Client: The target is a HicB-like antitoxin of toxin-antitoxin system domain-containing protein.

Target sequence: MRRTTKKIYHFPVIIEKDESGYYIGKVPSLRSCYTQAKNLPELYKRLNEVVELCLEVERDIFKEKVEQNEFIGVQQLEFGNFAR

Starting binder sequence: SVHNMSKAEQQRLLEEAVDRLIEAVKAGDEKAIKQAQKDLNKVIDQLFASKRLQRVFRRHVAKMLKGLNPKMLRIAKDFLVYAFQVVN

Predicted complex (target, then binder):
Amino acid sequence: MRRTTKKIYHFPVIIEKDESGYYIGKVPSLRSCYTQAKNLPELYKRLNEVVELCLEVERDIFKEKVEQNEFIGVQQLEFGNFAR
Amino acid sequence: SVHNMSKAEQQRLLEEAVDRLIEAVKAGDEKAIKQAQKDLNKVIDQLFASKRLQRVFRRHVAKMLKGLNPKMLRIAKDFLVYAFQVVN
Repeated sequence: MRRTTKKIYHFPVIIEKDESGYYIGKVPSLRSCYTQAKNLPELYKRLNEVVELCLEVERDIFKEKVEQNEFIGVQQLEFGNFAR
Repeated sequence: SVHNMSKAEQQRLLEEAVDRLIEAVKAGDEKAIKQAQKDLNKVIDQLFASKRLQRVFRRHVAKMLKGLNPKMLRIAKDFLVYAFQVVN
């Protein structure tokens, strides 16, 4: 007999450290899904929490959108000063 | 009473409460920050029916506030307004 597996969702995360020393986590595939923490272990905990919150808000809509894009990678581009 | 306000008026109430918190943070005024956070928490409790959502939204604001970075609070504002539109 056929057996179904649980569906697992994957969310790319971008992590940066700001000038005050806070770690900022962003989940670009979810609207306004950001959090921050003073250290990485706490940031990962808070990222799980904020993702759950974002999914709860968009619960039914999200199921239809989750597989539109394949994740390939993240690149960091560097630009010089563009000021006149 | 909040119950007599239109949805557009309720959304504006939420936006203004977050904006006051943002302005207090930009001013560096600890007393204004504390008061604005209390006022925003009250608006959250008034505009969202779910007690669970009220609690998690208040906690999300608190976490976004701790860095005292207005950009993080503007992101929290966008999230709360979107959540209000979707849930209500």

Consultant: All structures and binding effects discussed here are computed predictions, not laboratory measurements.

Client: The first mutant is Y82E. In helix 4 of the binder, Tyr82 lies against target Arg31, Val57 and Glu58, and hydrogen-bonds to that glutamate. Would the mutant bind less well than its parent, the starting design?

Consultant: Yes, it is predicted to bind less well, and no reliable bound arrangement emerges. Glutamate probably gives up the ring's packing while bringing a negative charge close to target Glu58.

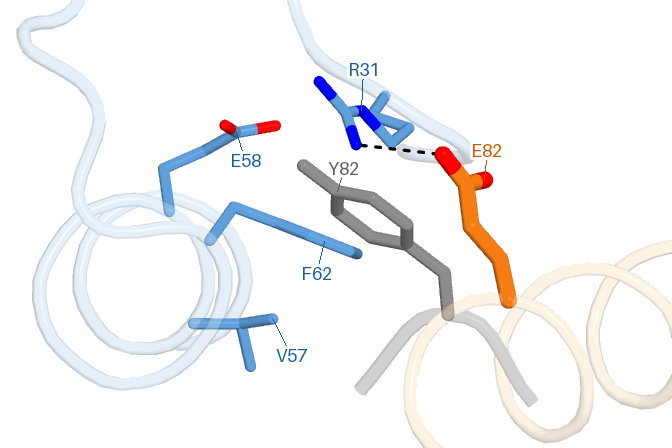
Y82E near target Arg31, Val57 and Glu58, with the old side chain in gray, the new one in orange and target residues in blue. Here and below, any dashes link polar atoms that lie close in one sampled model; the text counts only contacts that most of the models share.

Client: Binder Met72, also in helix 4, touches target Ile24, Tyr34 and Gln36. Is M72Q/Y82R, which replaces that same tyrosine too, likely to make the binder stickier?

Consultant: No, the prediction is less sticky, with the binder's placement uncertain. Both changes put more polar groups against partly greasy surfaces, and arginine might repel target Arg31. Either could be responsible.

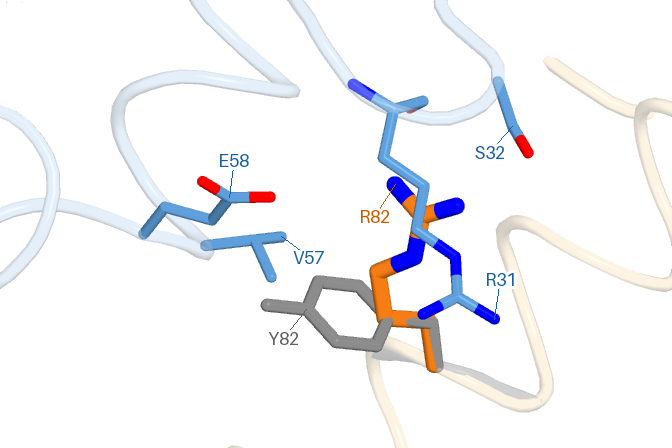
Y82R beside target Arg31, Val57 and Glu58, with the mutant overlaid on the parent's pose.

Client: F57K replaces binder Phe57 in helix 3, which rests on target Leu53 and Val57. True or false: mutant and parent bind about equally.

Consultant: False; the mutant is predicted to bind worse. Its contacts cannot be assigned with confidence, but a charged lysine tip is probably a poor match for these hydrophobic residues on the target's helix.

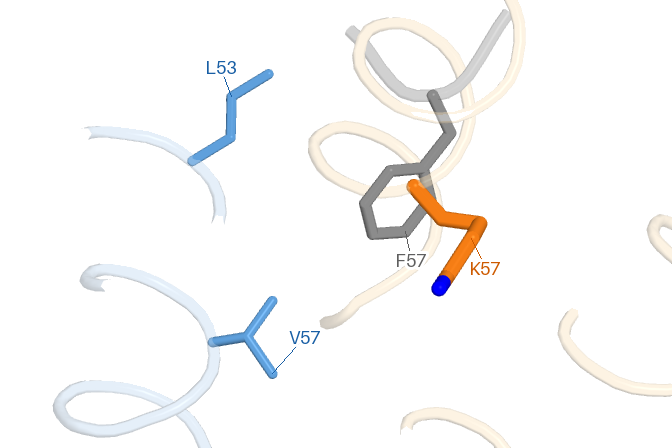
F57K with target Leu53 and Val57.

Client: The binder's own Leu53, in helix 3, grazes target Glu56, while its Ile75, in helix 4, sits against target Ser32 and Tyr34. How does L53G/I75L stack up against the parent?

Consultant: Behind it in predicted binding, with no dependable picture of the complex. Glycine may loosen the helix, and leucine branches differently from isoleucine, so it may fit less snugly. The two effects cannot be separated here.

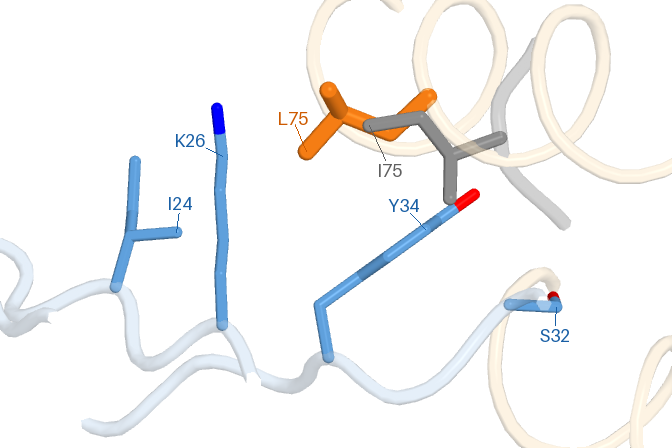
I75L near target Ser32 and Tyr34.

Client: F57L/I75L puts leucine at both binder sites that face target Leu53 and Val57 on one hand, and Ser32 and Tyr34 on the other. In your opinion, does it push affinity up or down?

Consultant: Down, by prediction, and the binding geometry is unresolved. Both changes preserve hydrophobic character, so shape may matter. I75L is common to this mutant and the previous one, which makes it a suspect, though neither isolates it.

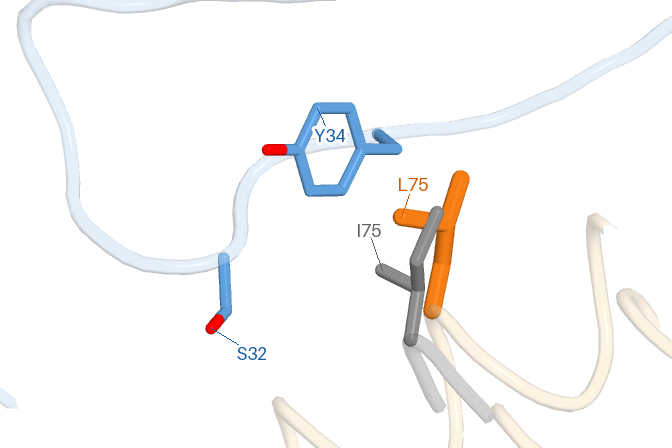
The I75L change of F57L/I75L, with target Ser32 and Tyr34.

Client: I75T/F79Y alters Ile75 again, along with binder Phe79, which nestles against target Ser32, Leu53, Cys54 and Val57 one helical turn away. Would this bind less well than the parent?

Consultant: Yes, weaker binding is expected, and no convincing complex appears. Each change introduces a hydroxyl where a hydrocarbon meets the target. Burying one without a hydrogen-bond partner could be costly at either site.

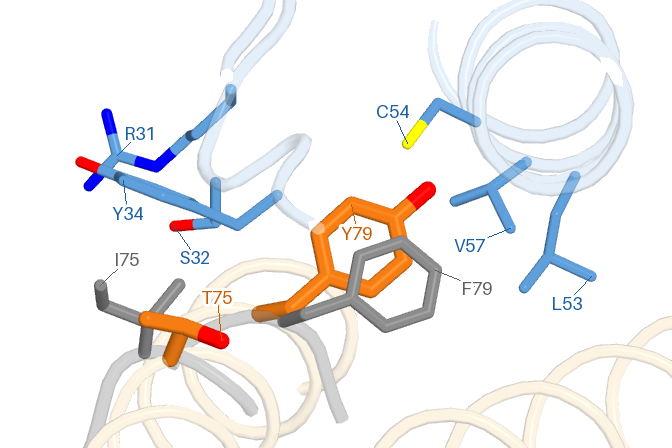
I75T and F79Y among target Ser32, Tyr34, Leu53, Cys54 and Val57.

Client: Binder Asp78 in helix 4 forms a salt bridge with Arg31 and a hydrogen bond with Ser32, both in a target loop. Is D78P likely to make the binder stickier?

Consultant: No, it is computed to be less sticky, and its position on the target is unclear. Proline lacks the backbone hydrogen needed within a helix, so I suspect distortion of helix 4 more than the loss of aspartate's contacts.

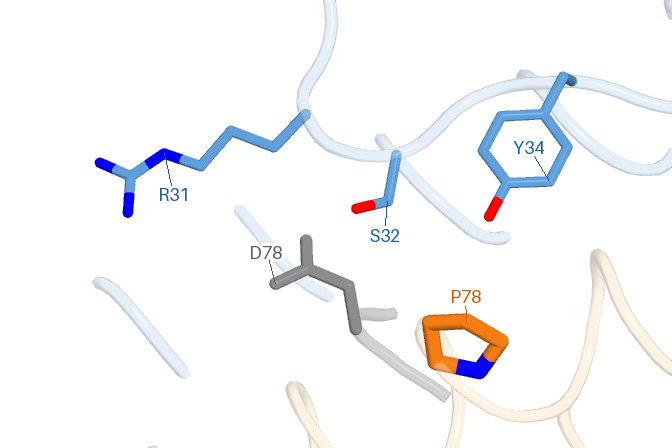
D78P beside target Arg31, Ser32 and Tyr34.

Client: Binder Phe57 and Ala83, the latter in helix 4, both touch target Val57. My claim is that F57I/A83M binds about as well as the parent. True or false?

Consultant: False; modelled binding is worse, without trustworthy contacts to inspect. Methionine may crowd a space suited to alanine, or isoleucine may fit poorly where the ring sits.

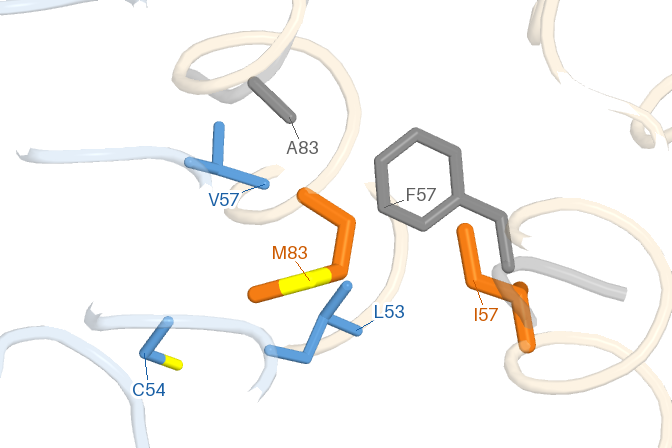
F57I and A83M around target Leu53, Cys54 and Val57.

Client: Binder Arg52 in helix 3 makes a salt bridge to target Glu56, and binder Met72 lies on the target's strands. How does R52K/M72L compare with the parent?

Consultant: It falls behind in predicted binding and has no well-defined placement. Lysine keeps the positive charge, so my tentative reading is that branched leucine cannot follow the surface as flexible methionine does. The starting design remains the parent.

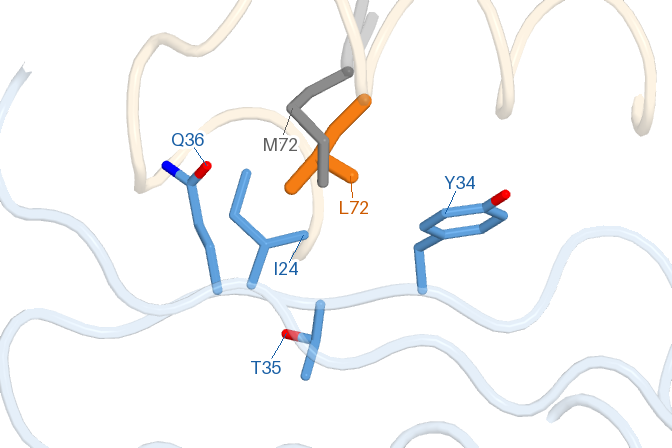
M72L with target Ile24, Tyr34, Thr35 and Gln36.

Client: Binder Lys66 in helix 3 only brushes target Tyr22 and Gln36. I'd welcome your opinion on whether K66D pushes affinity up or down.

Consultant: Up, and by a large predicted margin. Asp66 forms a salt bridge with target Arg46, rests against Tyr22 and makes a backbone hydrogen bond with that tyrosine. Reversing the charge probably turns repulsion near the arginine into attraction. This mutant becomes the parent.

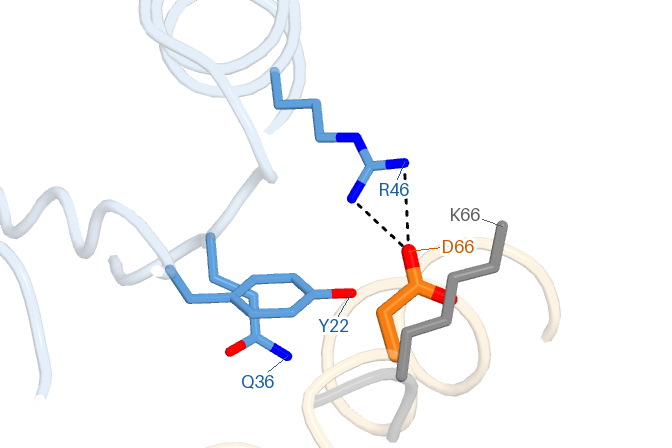
K66D near target Tyr22, Gln36 and Arg46.

Client: On that parent, R52K/F79M changes the arginine paired with target Glu56 and the ring touching target Ser32, Leu53, Cys54 and Val57. True or false: binding stays about equal.

Consultant: True, according to the prediction. Lys52 lies against Glu56 and keeps the salt bridge, while Met79 retains only Ser32 and Leu53. Elsewhere, binder His60 gains contact with target Val50, and binder Phe57 loses target Val57. Preserving charge and greasiness seems sufficient here, but neither change is carried forward.

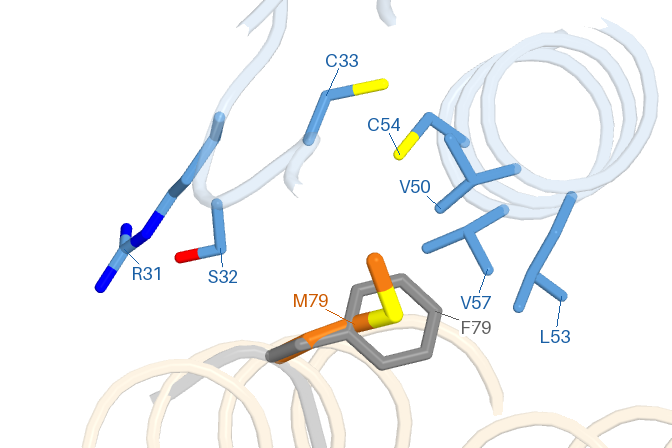
F79M among target Ser32, Leu53, Cys54 and Val57.

Client: F57L/D78A shrinks the binder side chain on target Leu53 and Val57 and removes the carboxylate bonded to target Arg31 and Ser32. How does it stack up against the parent?

Consultant: Roughly level in modelled binding. Leu57 keeps target Leu53 but not Val57, and Ala78 scarcely reaches Ser32. The polar links to the loop appear dispensable, at least with Asp66 present. The parent stays as it is.

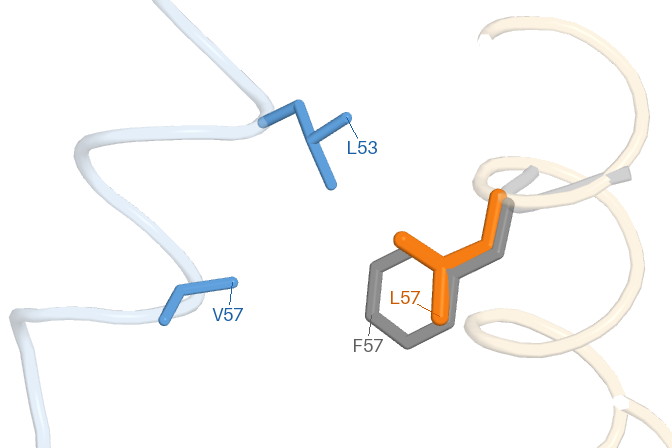
F57L beside target Leu53 and Val57.

Client: Binder Asp66 engages target Tyr22 and Arg46. Do you think D66Y moves affinity up or down?

Consultant: Down, with a large predicted loss. Tyr66 leans on target Tyr22 and Lys38, but the salt bridge to Arg46 and the backbone hydrogen bond are gone. Aromatic packing apparently cannot replace what the small acidic residue provides.

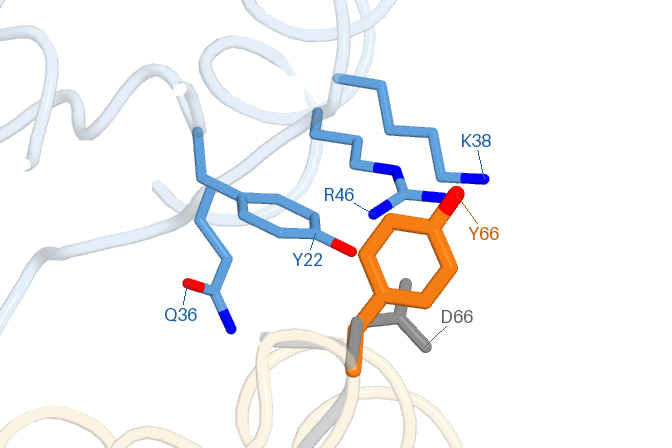
D66Y with target Tyr22, Lys38 and Arg46.

Client: In the current parent's helix 3, binder Leu53 presses against target Glu56, and binder Val56 against target Leu53. Would L53K/V56R bind less well?

Consultant: Yes, far less well in the prediction, which gives no credible docking. Although the target's helix carries acidic residues, long charged side chains probably spoil the close packing around its Leu53. I cannot apportion the loss between the changes.

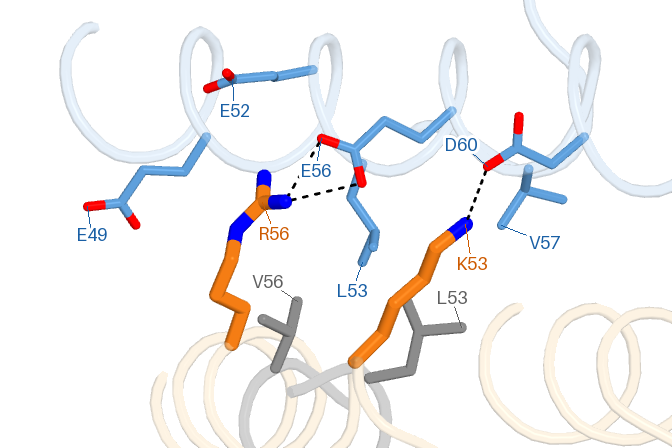
L53K and V56R facing target Glu49, Leu53, Glu56 and Val57.

Client: Binder Met72 now touches target Ile24, Tyr34, Thr35 and Gln36, while binder Phe79 spans the target's loop and helix. Is M72Y/F79T likely to be stickier?

Consultant: No, it is expected to be much less sticky, and where it would sit is uncertain. A rigid tyrosine may be too bulky against the strands, while threonine may be too small and polar to cover the hydrophobic patch.

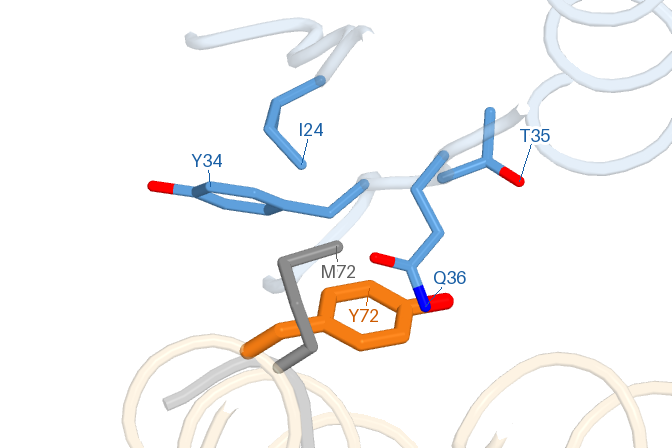
M72Y near target Ile24, Tyr34, Thr35 and Gln36, with the mutant superimposed on the parent's pose.

Client: R52P replaces the binder arginine that pairs with target Glu56. True or false: this mutant and the parent bind about equally.

Consultant: True, their predicted binding is similar. Pro52 makes no consistent contact with the target, suggesting that the salt bridge adds little. This position probably lies early enough in helix 3 to tolerate proline. The parent keeps Arg52.

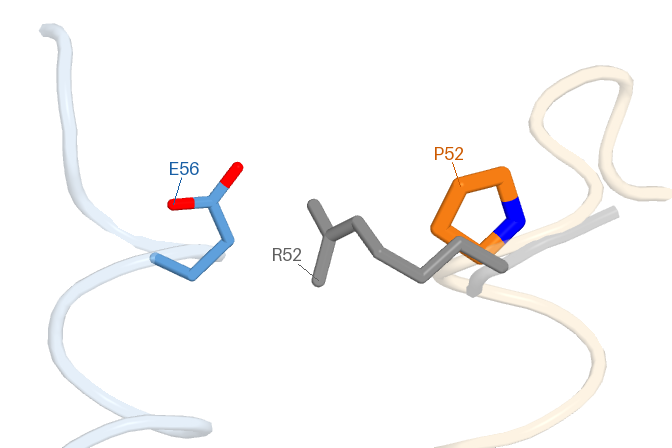
R52P with target Glu56.

Client: F57L/K63Y replaces the ring on target Leu53 and Val57, plus binder Lys63 in helix 3. That lysine touches target Arg46, forms a salt bridge with Glu49 and has a backbone hydrogen bond to Gln36. Where does this mutant stand against the parent?

Consultant: Ahead of it in predicted binding, so it becomes the parent with both changes. Tyr63 keeps the backbone bond, lies against Arg46 and Glu49, and hydrogen-bonds to Glu49. Leu57 touches only target Leu53, and binder His60 gains target Val50. The tyrosine's mix of packing and polar bonding is a plausible explanation, although its effect is not isolated.

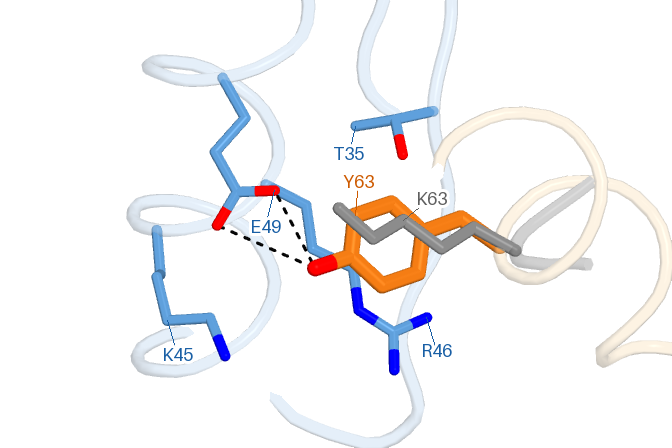
K63Y beside target Arg46 and Glu49.

Client: Binder Asp78 still bonds to target Arg31 and Ser32, and Phe79 still meets target Ser32, Leu53, Cys54 and Val57. Would you say D78E/F79L pushes affinity up or down?

Consultant: Neither direction, it seems from the prediction. Glu78 keeps the Ser32 hydrogen bond but loses the salt bridge, and Leu79 retains all the ring's partners except Val57. Binder Met64 also gains contact with target Thr35. Leucine probably supplies enough hydrophobic bulk, but the parent is unchanged.

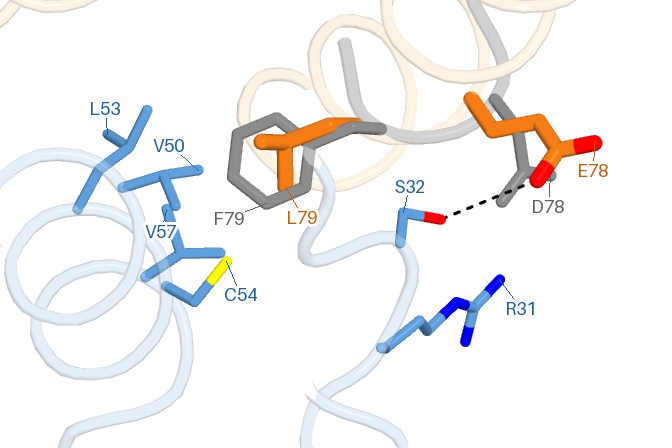
D78E and F79L among target Arg31, Ser32, Leu53, Cys54 and Val57.

Client: Which design comes out best overall?

Consultant: The one carrying F57L/K63Y/K66D. It is predicted to bind far better than the starting design, and its interface is modelled with confidence.

Its sequence is: SVHNMSKAEQQRLLEEAVDRLIEAVKAGDEKAIKQAQKDLNKVIDQLFASKRLQRVLRRHVAYMLDGLNPKMLRIAKDFLVYAFQVVN

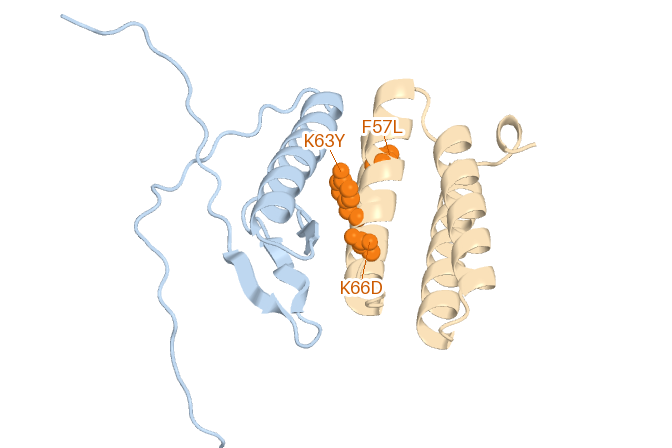
The whole final complex, with the target in pale blue, the binder in pale orange and the F57L/K63Y/K66D side chains as orange spheres.

Client: What does this target want from a binder?

Consultant: The predictions most clearly favor aspartate at binder position 66, next to target Arg46 and Tyr22, over lysine or tyrosine. They also favor Tyr63, against target Arg46 and Glu49, in combination with Leu57.

The rest is largely packing. Binder Val56, Leu57, His60, Phe79, Tyr82, Ala83 and Val86 cover the target's helix around Leu53 and Val57, while binder Met64, Met72 and Ile75 gather around target Tyr34. Position 79 appears to want a sizeable hydrophobic side chain, with methionine or leucine tolerated in paired changes. Met72 and Ile75 are best retained, though that evidence also comes from pairs. With Asp66 present, the salt bridges from binder positions 52 and 78 look optional.

The predictions disfavor lysine at 57, glutamate at 82 and proline at 78, inside helix 4. Less directly, they caution against adding charge or polarity at binder positions 53, 56, 72, 75 and 79.